User: How does this nanobody sit on its target, a bacterial MarR family transcriptional regulator?

Target: MDADGTALPVLMRGAGLAYAAAVRQALAEVGYDDLPRDGAFVLSVIAPPGVPLGTVIERLGISKQAAGALVDKLADRNYLRRVADPWDRRQHRVRLTARGADAAAVIRGAVEQIDAKLVARVGEEYLAHTLATLTTLIADA

Starting design: QVQLVESGGGLVQPGRSLRLSCAASGYIISYGISAWYRQAPGKQRELVASILSATIIAYADSVKGRFTISRDNGKNTVYLQMNSLKPEDTAVYYCNVGVLIYWGQGTQVTVSS

Advisor: All structures and binding changes here are computed, not measured. Numbering runs sequentially along each chain, not by an antibody scheme.

The binder's Ile33, Leu52 and Leu100, with neighbouring CDR2 and framework residues, cover a target helix from Glu124 to Ala139. CDR1 reaches the target's Ala47 and Arg108, and CDR3 its Arg59. Each variant is compared with the parent, the best design so far.

User: The binder's Tyr31 rests on the target's Arg108, and Ile56 on its Glu124, Leu127 and Ala128. Is binding worse with aspartate in place of Tyr31 and valine in place of Ile56?

Advisor: Yes, it is predicted to be worse, and no reliable pose emerges. Both side chains shrink, which may cost packing, but their effects cannot be separated.

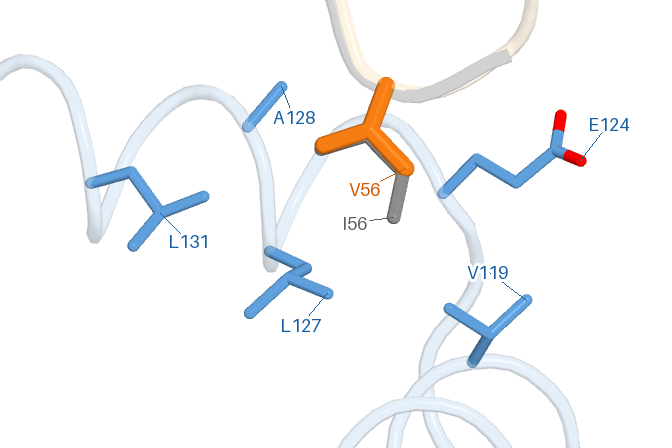
Valine in place of Ile56 near Glu124, Leu127 and Ala128, with the old side chain gray, the new one orange and target residues blue. Dashes in these pictures mark polar contacts in a single prediction; the description keeps to bonds found in a majority of the models.

User: Ile28, in CDR1, has no lasting target contact. Does aspartate in place of Ile28 improve binding?

Advisor: Yes, predicted binding improves, making this the parent. Asp28 lies against the target's Pro48, and their backbones hydrogen-bond. The binder's Tyr31 also reaches the target's Ala47 and Pro48, so aspartate may help CDR1 settle against that loop.

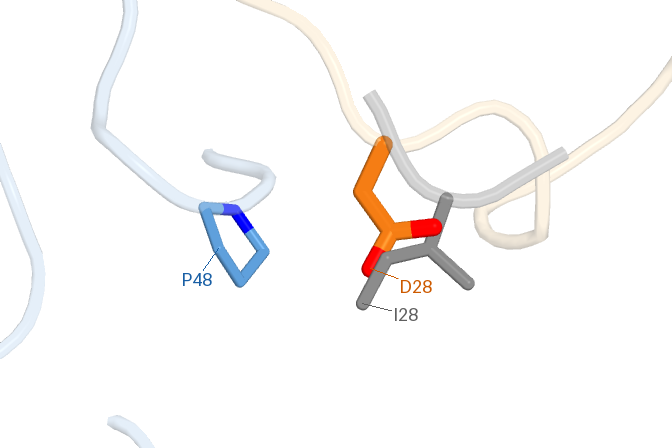
Aspartate in place of Ile28, beside the target's Pro48.

User: Ile57 only grazes the target's Ala128. How would leucine in place of Ile57 fare?

Advisor: Likely far worse than the parent, with no dependable pose. So faint a contact hardly explains that; isoleucine's branching near the backbone may support the CDR2 strand.

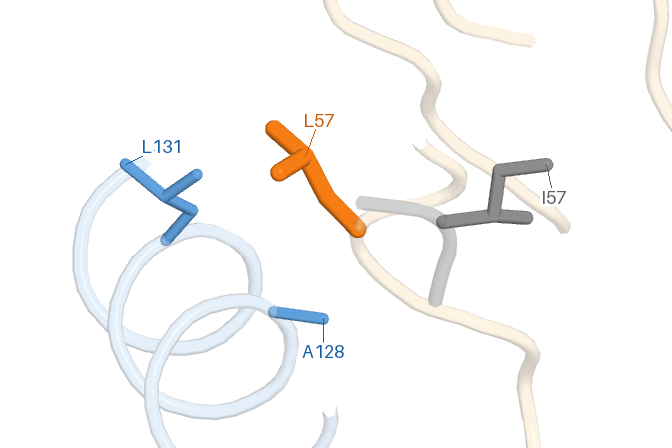
Leucine in place of Ile57, overlaid on the parent's pose near the target's Ala128 and Leu131.

User: Ile101, in CDR3, leans on the target's Arg59. Would proline in place of Ile101 be an upgrade?

Advisor: Yes, a predicted upgrade, and it is kept. Pro101 only brushes the target's Arg59 and Ile138, and the binder's Leu100 loses some packing, but its Tyr37 gains hydrogen bonds to the target's Thr136. Proline restricts the backbone, so the benefit may come from loop shape.

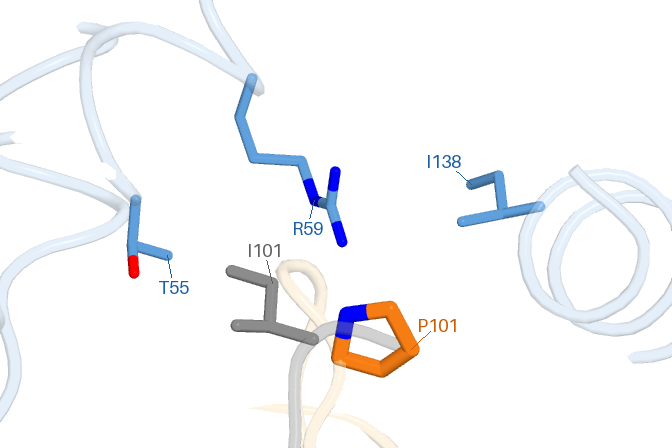
Proline in place of Ile101, with the target's Thr55, Arg59 and Ile138.

User: Given those light contacts, does glutamate in place of Pro101 leave the target bound more firmly?

Advisor: No, far less firmly in the prediction, although Glu101 packs against the target's Arg59 and forms a salt bridge with it. That pairing perhaps cannot repay the cost of losing proline's rigidity and partly burying a charge.

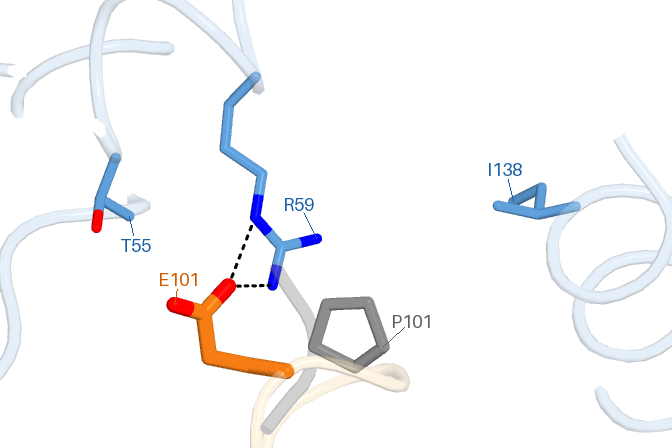
Glutamate in place of Pro101, with the target's Thr55, Arg59 and Ile138.

User: Gly32 has no stable target contact, and Val99 touches the target's Val45. Do arginine in place of Gly32 and isoleucine in place of Val99 make a stronger or weaker binder?

Advisor: A stronger one, as modelled, and both carry forward. Arg32 meets the target's Ala47, while Ile99 nestles among its Phe41, Val45 and Ile138 and makes a backbone hydrogen bond to its Arg59. The extra carbon plausibly fills that hydrophobic patch better, though neither edit can be credited alone.

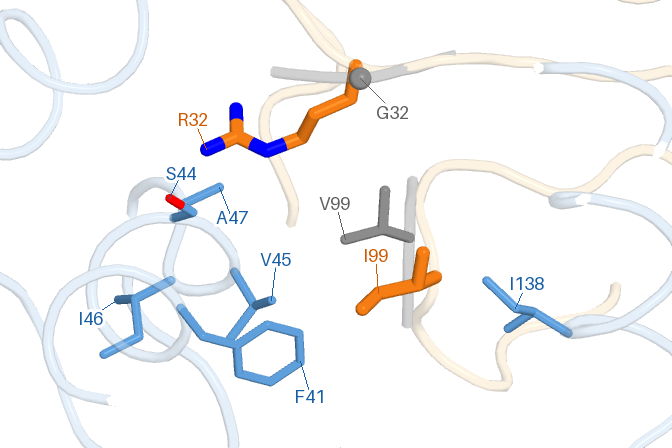
Isoleucine in place of Val99 and arginine in place of Gly32, with the target's Phe41, Val45, Ala47 and Ile138.

User: Tyr31 still meets the target's Arg108, and Ile56 its Glu124, Leu127 and Ala128. Is binding worse with valine in place of Tyr31 and proline in place of Ile56?

Advisor: Yes, it is computed to be far worse, without a convincing pose. Valine removes the ring lying against arginine, and proline may distort CDR2; either could be responsible.

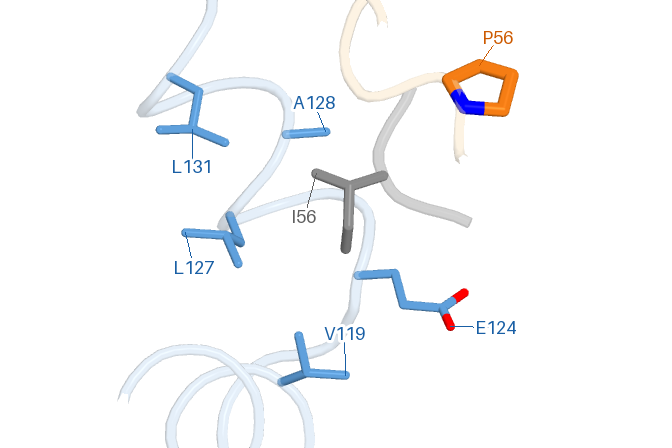
Proline in place of Ile56, overlaid on the parent's pose near the target's Glu124, Leu127 and Ala128.

User: Asp28 contacts and hydrogen-bonds the target's Pro48. Does threonine in place of Asp28 improve binding?

Advisor: No, predicted binding declines sharply, and the pose becomes uncertain. Threonine could make the same backbone bond, so the contacts leave this unexplained. Aspartate may suit the loop's shape better than threonine or isoleucine, which both branch near the backbone.

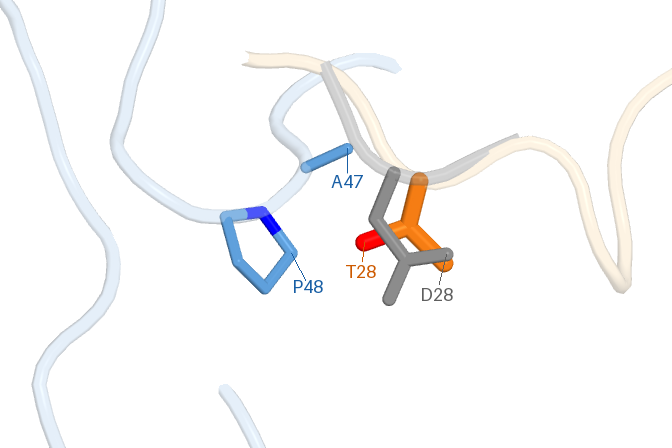
Threonine in place of Asp28, overlaid on the parent's pose beside the target's Ala47 and Pro48.

User: Ile56 lies on the target's Glu124, Leu127 and Ala128. How would leucine in place of Ile56 fare?

Advisor: Likely on par, so the parent stays. Leu56 trades the target's Ala128 for its Leu131, apparently exchanging one hydrophobic contact for a comparable one.

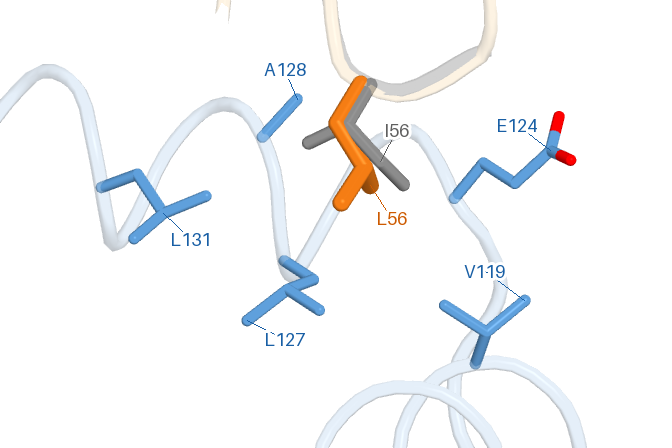
Leucine in place of Ile56, with the target's Glu124, Leu127, Ala128 and Leu131.

User: Ile33 sits on the target's Leu131 and Thr135, and Ile99 on its Phe41, Val45 and Ile138. Would valine in place of Ile33 and leucine in place of Ile99 be an upgrade?

Advisor: No, a predicted downgrade. Val33 keeps both partners, whereas Leu99 retains only the backbone bond to the target's Arg59. Leucine's shape may fit the patch poorly, although the smaller Val33 could contribute too.

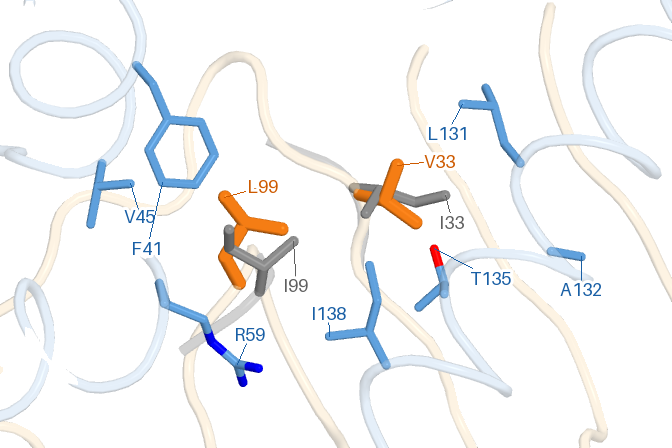
Leucine in place of Ile99 and valine in place of Ile33, with the target's Phe41, Val45, Leu131, Thr135 and Ile138.

User: Tyr31 lies against the target's Arg108. Does tryptophan in place of Tyr31 hold the target more firmly?

Advisor: No, about as firmly in the model, so it is not kept. Trp31 meets the same arginine. Aromatic faces pair well with that flat, charged group, and the larger ring seems to add nothing.

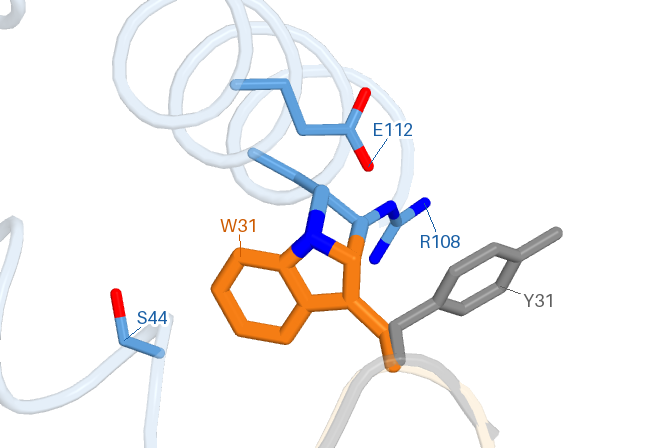
Tryptophan in place of Tyr31, with the target's Ser44, Arg108 and Glu112.

User: At that same contact, does phenylalanine in place of Tyr31 make a stronger or weaker binder?

Advisor: Neither; predicted binding is about equivalent, and tyrosine stays. Phe31 also rests on the target's Arg108, suggesting the hydroxyl is dispensable.

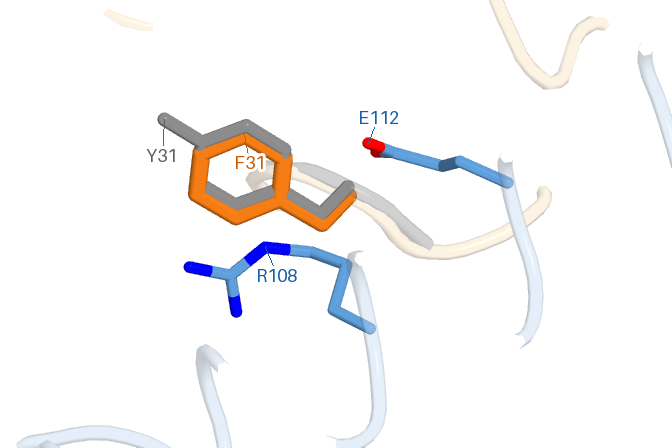
Phenylalanine in place of Tyr31, with the target's Arg108 and Glu112.

User: Gly26 skims the target's Pro48, Pro49 and Gly50, while Ile56 contacts its Glu124, Leu127 and Ala128. Is binding worse with tyrosine in place of Gly26 and leucine in place of Ile56?

Advisor: No, it is predicted to be better, and both edits enter the parent. Tyr26 skims the same loop plus the target's Arg93, and Leu56 rests on its Leu127 and Leu131. The binder's Leu100 gains packing on the target's Val45 and Arg59. Leu56 alone is neutral, which points to Tyr26 or the combination, though tyrosine's faint contacts do not show why.

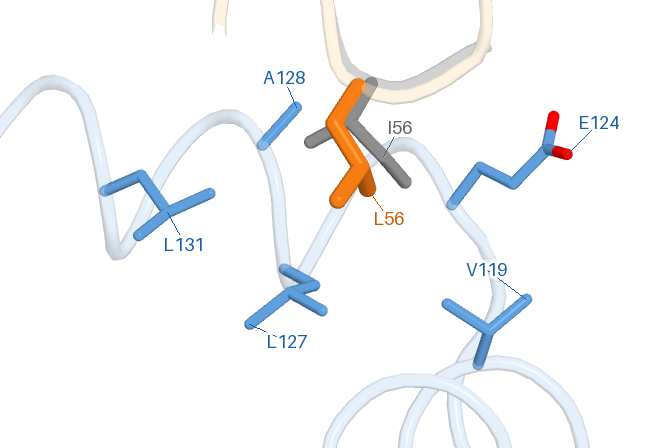
Leucine in place of Ile56, with the target's Glu124, Leu127, Ala128 and Leu131.

User: The binder's Ser50 lightly touches the target's Ala128 and Ala132, and the binder's Thr55 meets the target's Glu124. Do phenylalanine in place of Ser50 and tyrosine in place of Thr55 improve binding?

Advisor: No, predicted binding declines. Phe50 presses on the target's Leu131, Ala132 and Thr135, and Tyr55 keeps the Glu124 contact. However, the binder's Ile33 loses the target's Leu131, and its Arg45 loses a salt bridge to the target's Asp140. Added bulk may shift the helix, though neither edit is isolated.

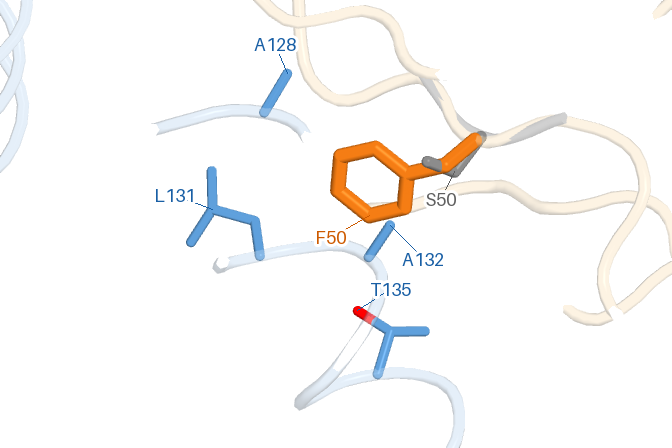
Phenylalanine in place of Ser50, with the target's Ala128, Leu131, Ala132 and Thr135.

User: Ile57 is barely in contact with the target's Ala128. How would tryptophan in place of Ile57 fare?

Advisor: Likely far worse. Trp57 merely grazes the target's Ala128 and Leu131, while the binder's Ile33 loses the target's Thr135 and its Tyr37 loses a hydrogen bond to the target's Thr136 backbone. As with leucine, a structural role for isoleucine is plausible.

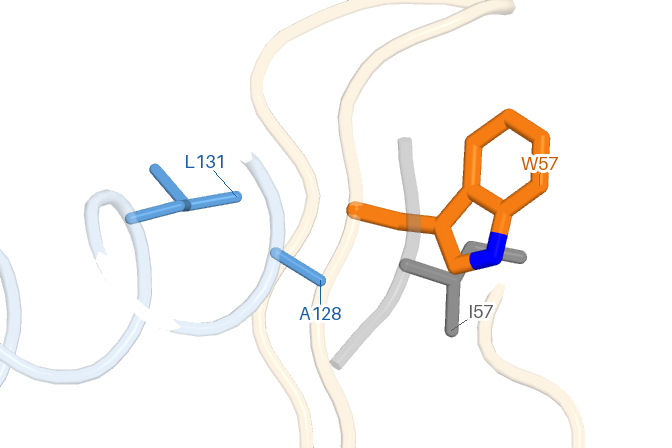
Tryptophan in place of Ile57, near the target's Ala128 and Leu131.

User: Which design is best overall?

Advisor: The one carrying Tyr26, Asp28, Arg32, Leu56, Ile99 and Pro101. It is predicted to bind far better than the starting design, with a confidently modelled interface.

Final design: QVQLVESGGGLVQPGRSLRLSCAASYYDISYRISAWYRQAPGKQRELVASILSATLIAYADSVKGRFTISRDNGKNTVYLQMNSLKPEDTAVYYCNVGILPYWGQGTQVTVSS

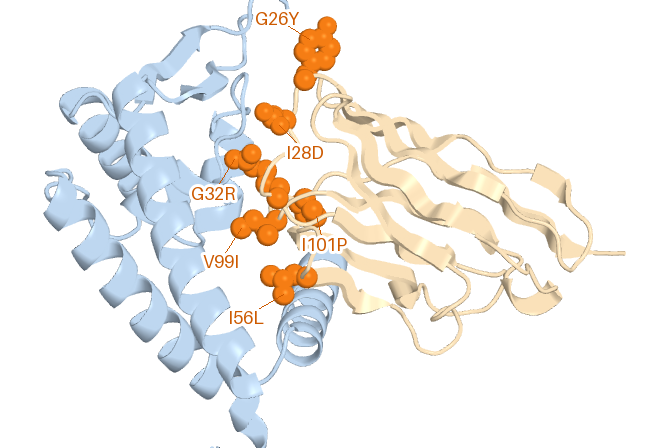
The final complex, with the target pale blue, the binder pale orange and side chains that differ from the start as orange spheres.

User: What does this target want from a binder?

Advisor: The predictions favor hydrophobic cover for the target's helix around Leu127, Leu131 and Thr135, supplied by the binder's Ile33, Leu52 and leucine or isoleucine at 56. Polar contacts flank it: the binder's Tyr37, Arg45 and Lys64 pair with the target's Thr136, Asp140 and Glu125, respectively.

In CDR3, they favor Ile99 on the target's Phe41, Val45 and Ile138, Leu100 against its Val45 and Arg59, and proline at 101. In CDR1, they favor Asp28 beside the target's Pro48 and an aromatic ring at 31 against its Arg108; Tyr26 and Arg32 appear helpful, but only paired edits support them.

They disfavor leucine or tryptophan at binder position 57, threonine at 28 and glutamate at 101, despite its salt bridge. Less certainly, because the edits are paired, they argue against small residues at 31 with valine or proline at 56, valine at 33 with leucine at 99, and bulky rings at 50 and 55.